Student: The target is a histidine kinase from the DPANN group, possibly just one domain of it. The site mixes hydrophobic side chains with lysines and glutamates. How does a small binder cover the greasy parts while accommodating the charges?

Target sequence: MADAYKVGDIMVRDVLTVEPHTKLLDCAKKMAEKKVGCLVIVIDDQVKGMLTEQDLARKVVAQEIDAASTPVSEIMSVSITTIEPERDIRDAIQLMGANEIKHLPVLVEGKLAGIITFKDIIKIEPALIELLSFKSAN

Starting minibinder, 92 residues: SPGLDLLEDHLFPQLKFMRLPSASAEDKATARRLFDVAFPKIREVVALEEEVERRKAAGELSEAEEAARRAEIERKYREAEVEYNKFRDHVN

Predicted complex (target, then binder):
Amino acid sequence: MADAYKVGDIMVRDVLTVEPHTKLLDCAKKMAEKKVGCLVIVIDDQVKGMLTEQDLARKVVAQEIDAASTPVSEIMSVSITTIEPERDIRDAIQLMGANEIKHLPVLVEGKLAGIITFKDIIKIEPALIELLSFKSAN
Amino acid sequence: SPGLDLLEDHLFPQLKFMRLPSASAEDKATARRLFDVAFPKIREVVALEEEVERRKAAGELSEAEEAARRAEIERKYREAEVEYNKFRDHVN
């Protein structure tokens, strides 16, 4: 196989976004309605943070935080690993493994252009994960 | 889908485990052996689930045919899960 997919070929362009003041309950409702496992917090298309369904379970529900009154900015992850759309999906997989994350916002010139997820990659090329998992780096 | 979730739970820990500097060559070889047993079984489940959804969307399955196929998928899922659990217990 001579060619590989680029991040831009697989990324979801219609990203669920919210602003930092959005309440966690509304974030949960939006994720459920859109059937997505994460959302991206933005101001003027600039990524300020991320929130996942796992975050809602571990950081909100398990901690008994009032989701109706608490803004996402209080819970969101702010140290965000991102990628560019022209990068090879193998680079995305390596970043996901190295940082133990399943979601990467995709940026063009510092602005949110999409999101690539581990689940979307495995739907298309599960054998690539197997290959990269066992490939000798040395 | 349950099969896709199992596939994700199989592949993501494998990706992480093979990068751990603390994992010995023997641990990685064991992980590979367990992965090789579980992976094709999990992929079979995903393929069966996708086929049911495709045929259902196309109107090609009666209610009885769909139920029979989902029962087979459940059996295959349980078989894959046994082998997945051996892998999971090794890498987690």

Tutor: Every structure and binding outcome we discuss is a computational prediction rather than a measurement. The binder's first helix lies across target Phe118 and Ile122, with Glu100, Lys102 and Lys119 nearby. Its second helix meets target Pro126, Glu130 and Phe134. Each candidate is made from the best design so far and compared with it.

Student: What happens with Glu8Leu, Met18Leu and Phe39Asn together?

Tutor: Glu8 forms salt bridges with target Lys102 and Lys119, Met18 rests against target Ser133 and Phe134, and Phe39 meets target Pro126 and Glu130. This candidate ranks far lower. It has no reliable predicted placement, and this result alone cannot separate the three substitutions.

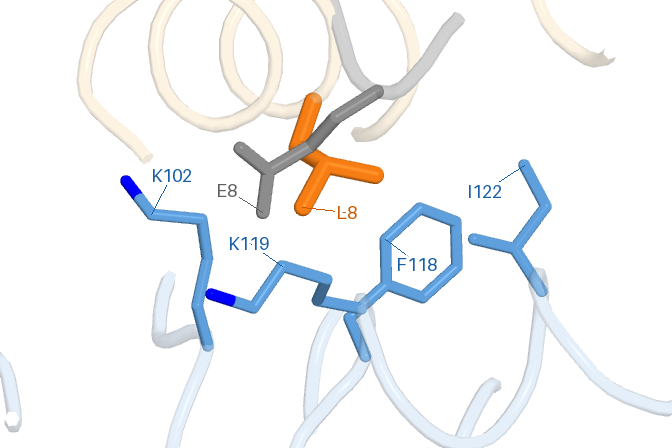
Glu8Leu beside target Lys102, Phe118, Lys119 and Ile122, with the old side chain gray, the new one orange and target residues blue. The close-ups each come from a single predicted structure, whose polar contacts are dashed; the text goes by what most predictions agree on, which may be fewer bonds.

Student: And Glu8Leu alone?

Tutor: Besides pairing with the lysines, Glu8 lies against target Phe118 and Ile122. Replacing it is predicted to impair binding severely. Again the placement is uncertain. Leucine offers hydrophobic surface, but probably leaves the lysines without a needed countercharge.

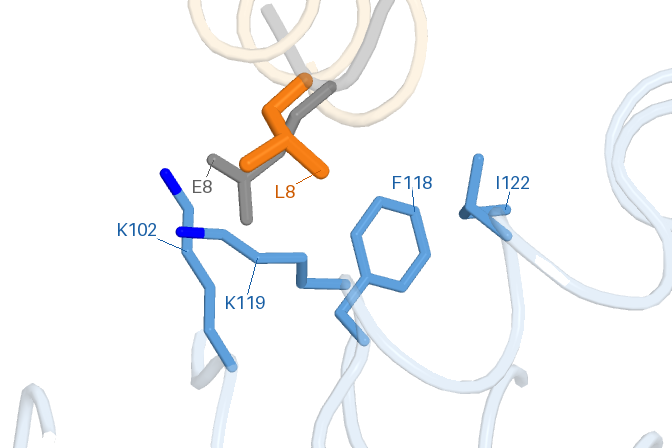
Glu8Leu among target Lys102, Phe118, Lys119 and Ile122.

Student: What does Gln14Arg do?

Tutor: Gln14 touches target Phe134. With arginine the design ranks lower. No dependable binding arrangement emerges, so it is only an inference that a long, charged side chain suits this spot poorly.

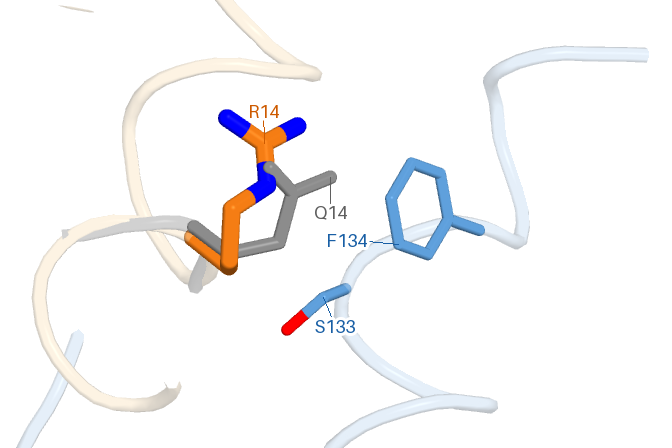
Gln14Arg near target Ser133 and Phe134.

Student: How about Gln14Glu, Met18Leu and Phe39Leu?

Tutor: Gln14 and Met18 share target Phe134, while Phe39 covers target Pro126 and Glu130. The combination ranks much lower, with no trustworthy placement. Adding a charge while trimming two hydrophobic contacts may be responsible, but none is isolated.

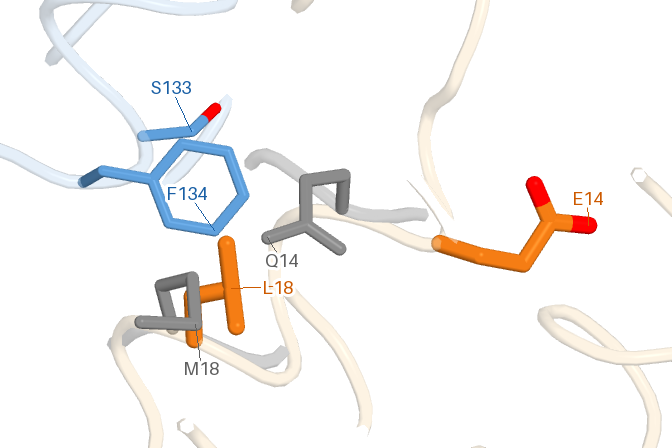
Met18Leu and Gln14Glu near target Ser133 and Phe134, with the variant overlaid on the earlier design's pose.

Student: On the second helix, what about Arg32Ile, Phe35Trp and Asp36Met?

Tutor: Arg32 and Phe35 contact target Phe134. Phe35 also meets target Glu130, whose negative charge lies close to that of binder Asp36. These substitutions are predicted to impair binding. Ile32 and Trp35 keep the same partners and Met36 grazes Glu130, but binder Gln14 and Met18 lose Phe134, while binder Arg19 gains target Ala98. Disturbed packing around Phe134 may outweigh any relief of charge repulsion.

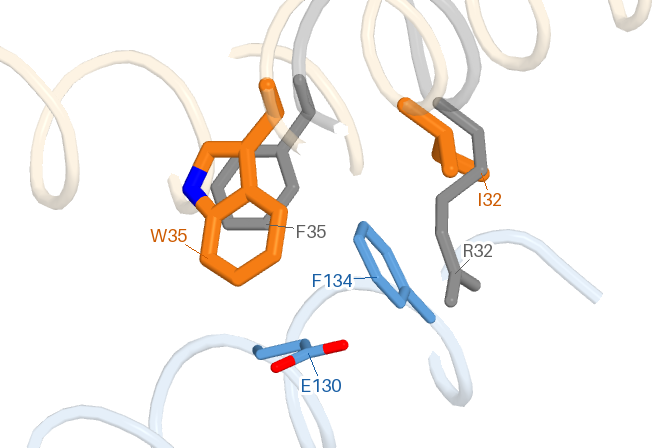
Phe35Trp and Arg32Ile beside target Glu130 and Phe134.

Student: What comes of Leu4Val?

Tutor: Leu4 sits against target Lys119, Ile122 and Lys123. The ranking is about unchanged, and leucine stays. The shorter valine reaches both lysines but misses Ile122, suggesting that this particular contact is dispensable.

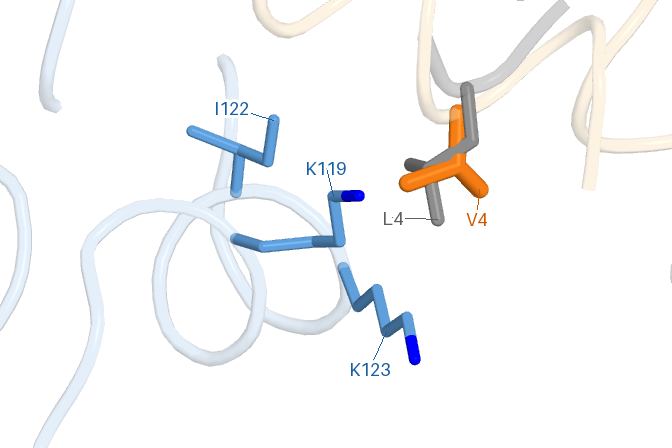
Leu4Val with target Lys119, Ile122 and Lys123.

Student: And Leu4Met with Leu7Lys and Phe39Arg?

Tutor: Both leucines touch target Ile122, and Phe39 lies on target Pro126 and Glu130. Predicted binding is greatly impaired, and the binder has no convincing position. Two hydrophobic contacts become positive charges, one near the target's lysines, which could be the cause.

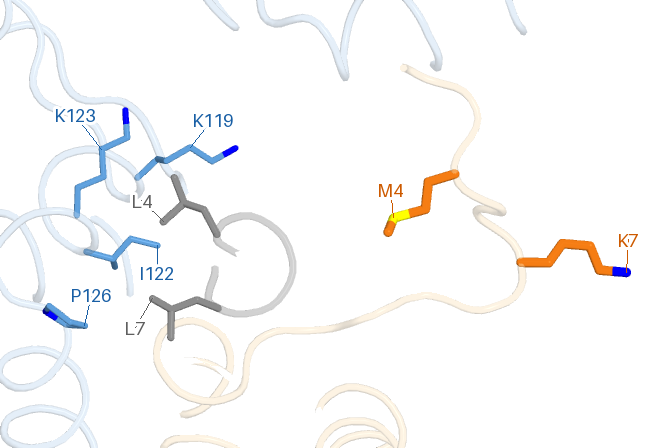
Leu4Met and Leu7Lys near target Lys119, Ile122, Lys123 and Pro126, with the variant overlaid on the earlier design's pose.

Student: How do Phe12Ile, Gln14Arg and Arg19Gln fare?

Tutor: Phe12 nestles among target Met96, Glu100, Ile101, Lys102 and Phe118. Gln14 meets target Phe134, and Arg19 skims target Gln94 and Leu132. The candidate ranks far lower and cannot be placed reliably. Isoleucine may fail to fill the ring's space, though Gln14Arg is already unfavorable alone.

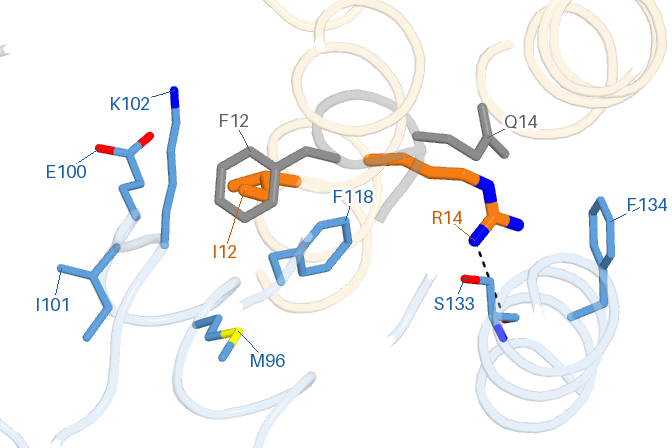
Phe12Ile and Gln14Arg with target Met96, Ile101, Phe118, Phe134 and their neighbors.

Student: What about Arg43Gln?

Tutor: Arg43, on the second helix, only brushes target Pro126 and Ala127. The candidate ranks about level, so the starting design remains the best so far. Gln43 still brushes Pro126, consistent with a peripheral position.

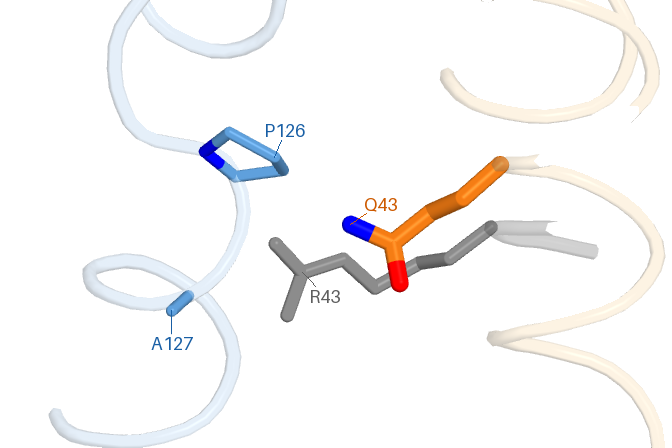
Arg43Gln near target Pro126 and Ala127.

Student: Suppose the substitutions are Leu11Met, Arg32Ile and Phe39Tyr.

Tutor: Leu11 contacts target Phe118, Ile122, Pro126 and Ile129. Arg32 rests on target Phe134, and Phe39 on target Pro126 and Glu130. This set is predicted to improve binding, and all three carry forward. Met11 trades Pro126 for Glu130, Ile32 scarcely reaches Phe134, and Tyr39 keeps Glu130. Binder Arg19 and Arg43 now lean on target Gly97 and Pro126, respectively, while binder Lys16 loses its salt bridge to target Glu100. Tyrosine may suit Glu130 by adding a hydroxyl to the ring, but the credit cannot be divided.

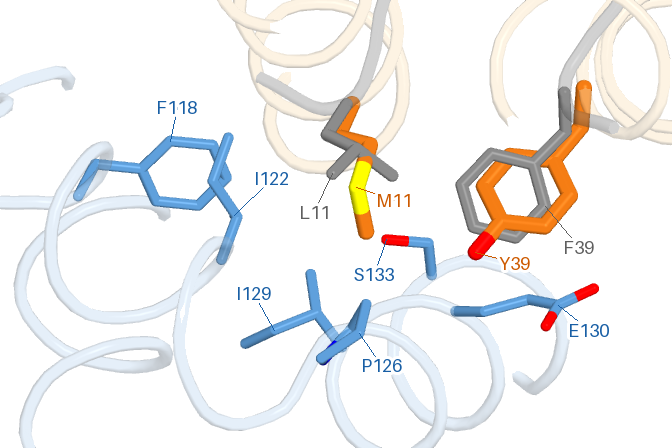
Leu11Met and Phe39Tyr with target Phe118, Ile122, Pro126, Ile129 and Glu130.

Student: What does Glu8Asp do to that design?

Tutor: Here Glu8 bridges to target Lys119 and lies along target Lys102, Phe118 and Ile122. Aspartate ranks far lower. Its salt bridge goes to Lys102, and it still touches Lys119, but it misses Phe118 and Ile122. Binder Tyr39 also loses target Glu130. Taken with Glu8Leu, this suggests that the position needs both charge and reach.

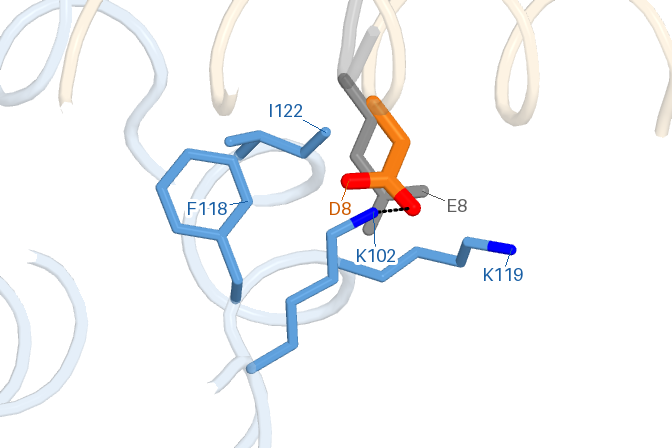
Glu8Asp among target Lys102, Phe118, Lys119 and Ile122.

Student: And Met11Leu, Gln14Leu and Arg19Met?

Tutor: Met11 touches target Phe118, Ile122, Ile129 and Glu130, and Gln14 now only grazes target Ser133. Arg19 hydrogen-bonds to target Gln94 and contacts Gly97. Predicted binding hardly changes, and none is kept. Leu11 regains target Pro126, Leu14 covers target Ser133 and Phe134, Met19 meets target Gln94, Gly97 and Ala98, and binder Met18 gains target Ala137. The lost hydrogen bond may offset the added packing.

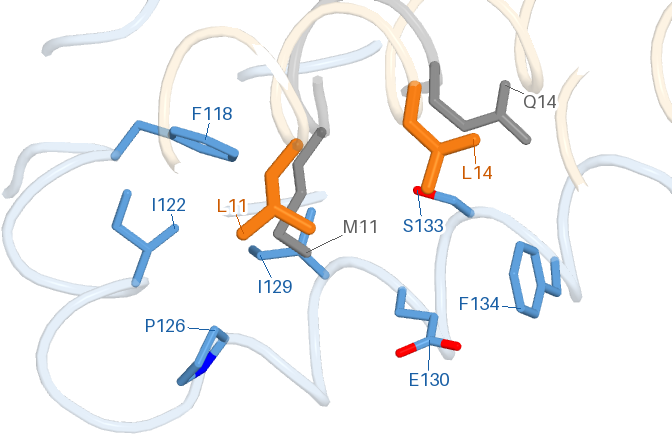
Met11Leu and Gln14Leu with target Phe118, Ile122, Pro126, Ile129, Ser133 and Phe134.

Student: What about Met11Leu with Gln14Ile and Ile32Arg?

Tutor: Met11 again starts on the patch around target Phe118, while Gln14 and Ile32 make only glancing contact with target Ser133 and Phe134, respectively. This candidate ranks higher and becomes the best design so far. Leu11 recovers target Pro126, Arg32 recovers Phe134, and Ile14 settles against Ser133 and Phe134. Binder Leu15 gains a backbone hydrogen bond to Ser133. Fuller coverage of Phe134 plausibly helps. Two substitutions are reversions, leaving only Ile14 and Tyr39 different from the start.

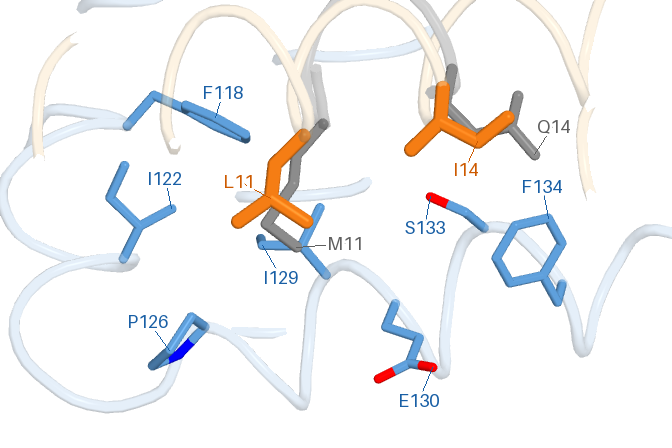
Met11Leu and Gln14Ile with target Phe118, Ile122, Pro126, Ile129, Ser133 and Phe134.

Student: How does a candidate with Leu4Asp, Phe12Leu and Arg32Leu do?

Tutor: Leu4 meets target Lys119, Ile122 and Lys123, Phe12 sits between target Met96 and Phe118, and Arg32 contacts target Phe134. It ranks much lower, with no credible docking arrangement. Losing the Phe12 ring is again a possible cause, as is putting a charge beside Ile122.

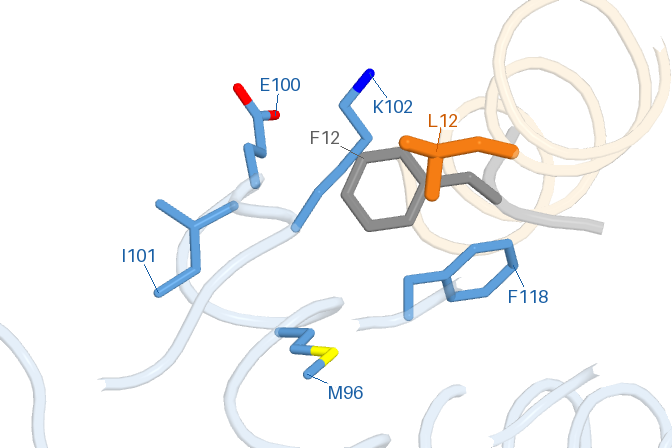
Phe12Leu among target Met96, Glu100, Ile101, Lys102 and Phe118.

Student: And Leu11Pro, Arg32Lys and Phe35Leu?

Tutor: Leu11 covers the target's central hydrophobic patch, while Arg32 and Phe35 share target Phe134. The trio is predicted to impair binding sharply, leaving the new contacts uncertain. Proline lacks the backbone hydrogen that a helix uses for bonding, so it may distort the first helix, though the other substitutions could contribute.

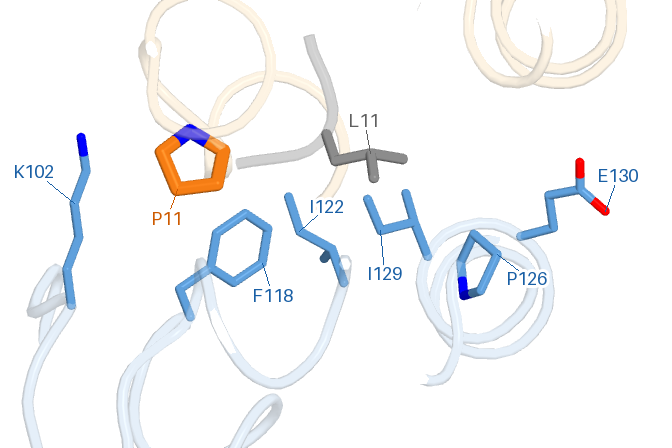
Leu11Pro near target Phe118, Ile122, Pro126 and Ile129.

Student: What does Met18Phe do?

Tutor: Met18 lies against target Ser133 and Phe134. Phenylalanine is predicted to improve binding and is kept. Phe18 contacts Phe134, binder Ile14 gains target Ile129, and binder Leu15 gains target Phe118. The backbone hydrogen bond to Ser133 passes from Leu15 to Ile14, and binder Asp36 is no longer close to target Glu130. This substitution earns the credit alone, perhaps because ring-to-ring contact seats the helix more snugly.

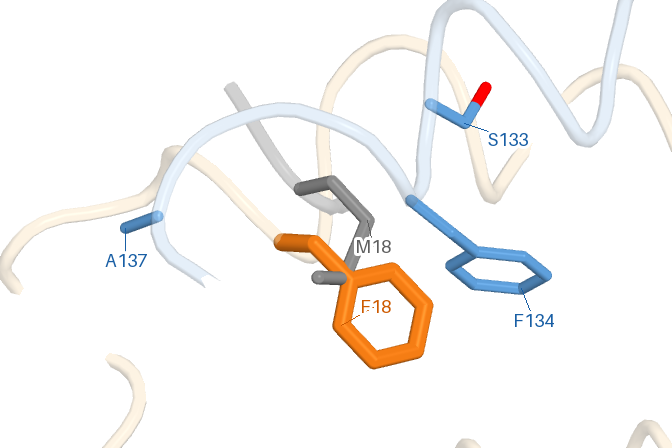
Met18Phe beside target Ser133, Phe134 and Ala137.

Student: What about Leu7Ile, Asp9Trp and Phe35Ile?

Tutor: Leu7 touches target Ile122, Asp9 skims target Lys102, and Phe35 spans target Glu130 and Phe134. The result ranks far lower. Ile7 keeps Ile122, Trp9 finds no lasting partner, and Ile35 retains only Phe134. Although binder Arg19 gains target Gln94 and Gly97, Leu11 loses target Pro126, and Ile14 loses target Ile129 and its hydrogen bond to Ser133. The smaller residue at 35 may unsettle neighboring packing, but it is not tested alone.

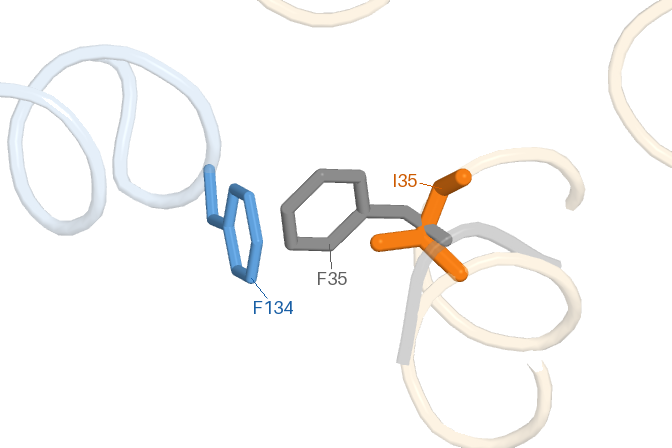
Phe35Ile beside target Phe134, with the old binder overlaid on the new pose.

Student: And Asp9Tyr, Leu11Tyr and Arg43Phe?

Tutor: Asp9 and Arg43 lightly touch target Lys102 and Pro126, respectively, whereas Leu11 sits among target Phe118, Ile122, Pro126 and Ile129. Binding is predicted to be heavily impaired, and no reliable placement emerges. Tyrosine may be too bulky or polar for position 11, although the other two new rings cannot be ruled out.

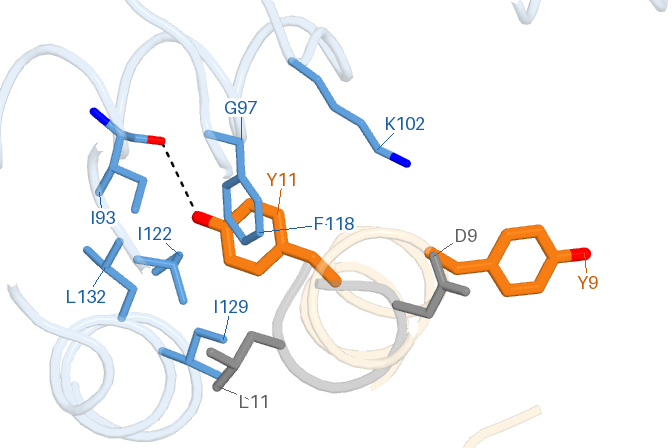
Leu11Tyr and Asp9Tyr with target Lys102, Phe118, Ile122, Ile129 and their neighbors.

Student: Which design is best overall?

Tutor: The one carrying Gln14Ile, Met18Phe and Phe39Tyr. It ranks far higher than the start and has a confidently predicted interface, in which binder Tyr39 hydrogen-bonds to target Glu130.

Its sequence is: SPGLDLLEDHLFPILKFFRLPSASAEDKATARRLFDVAYPKIREVVALEEEVERRKAAGELSEAEEAARRAEIERKYREAEVEYNKFRDHVN

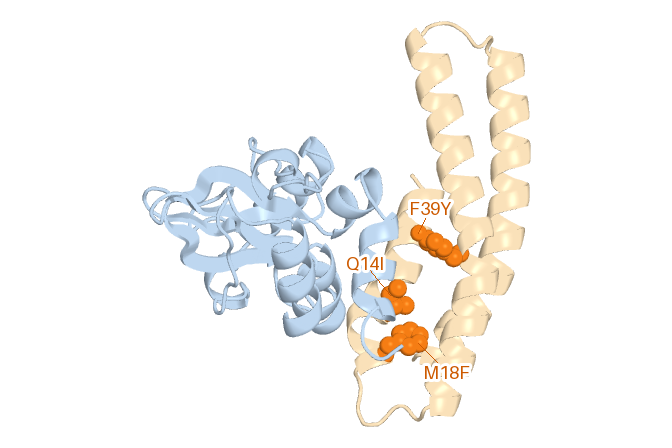
The whole final complex, with the target pale blue, the binder pale orange, and Gln14Ile, Met18Phe and Phe39Tyr as orange spheres.

Student: So what does this target want from a binder?

Tutor: The predictions favor a hydrophobic helical face bordered by matching charges. Binder Leu7, Leu11, Phe12 and Leu15 cover the surface around target Phe118, Ile122 and Ile129. Position 8 favors glutamate, which is long enough to lie on that surface while pairing with target Lys119. Binder Asp5 and Lys16 add salt bridges to target Lys119 and Glu100, though neither is varied.

Around target Phe134, the favored arrangement is a hydrophobic Ile14 and an aromatic Phe18, supported by Arg32 and Phe35. Binder Tyr39 offers target Glu130 both a ring and a hydrogen bond. Of the retained substitutions, only Met18Phe shows its benefit in isolation.

The predictions disfavor leucine or aspartate at binder position 8 and arginine at 14. Less certainly, because the substitutions come in groups, they disfavor proline or tyrosine at 11 and removing the rings at 12, 35 or 39. The edges look more forgiving, with valine at 4 or glutamine at 43 leaving predicted binding about the same.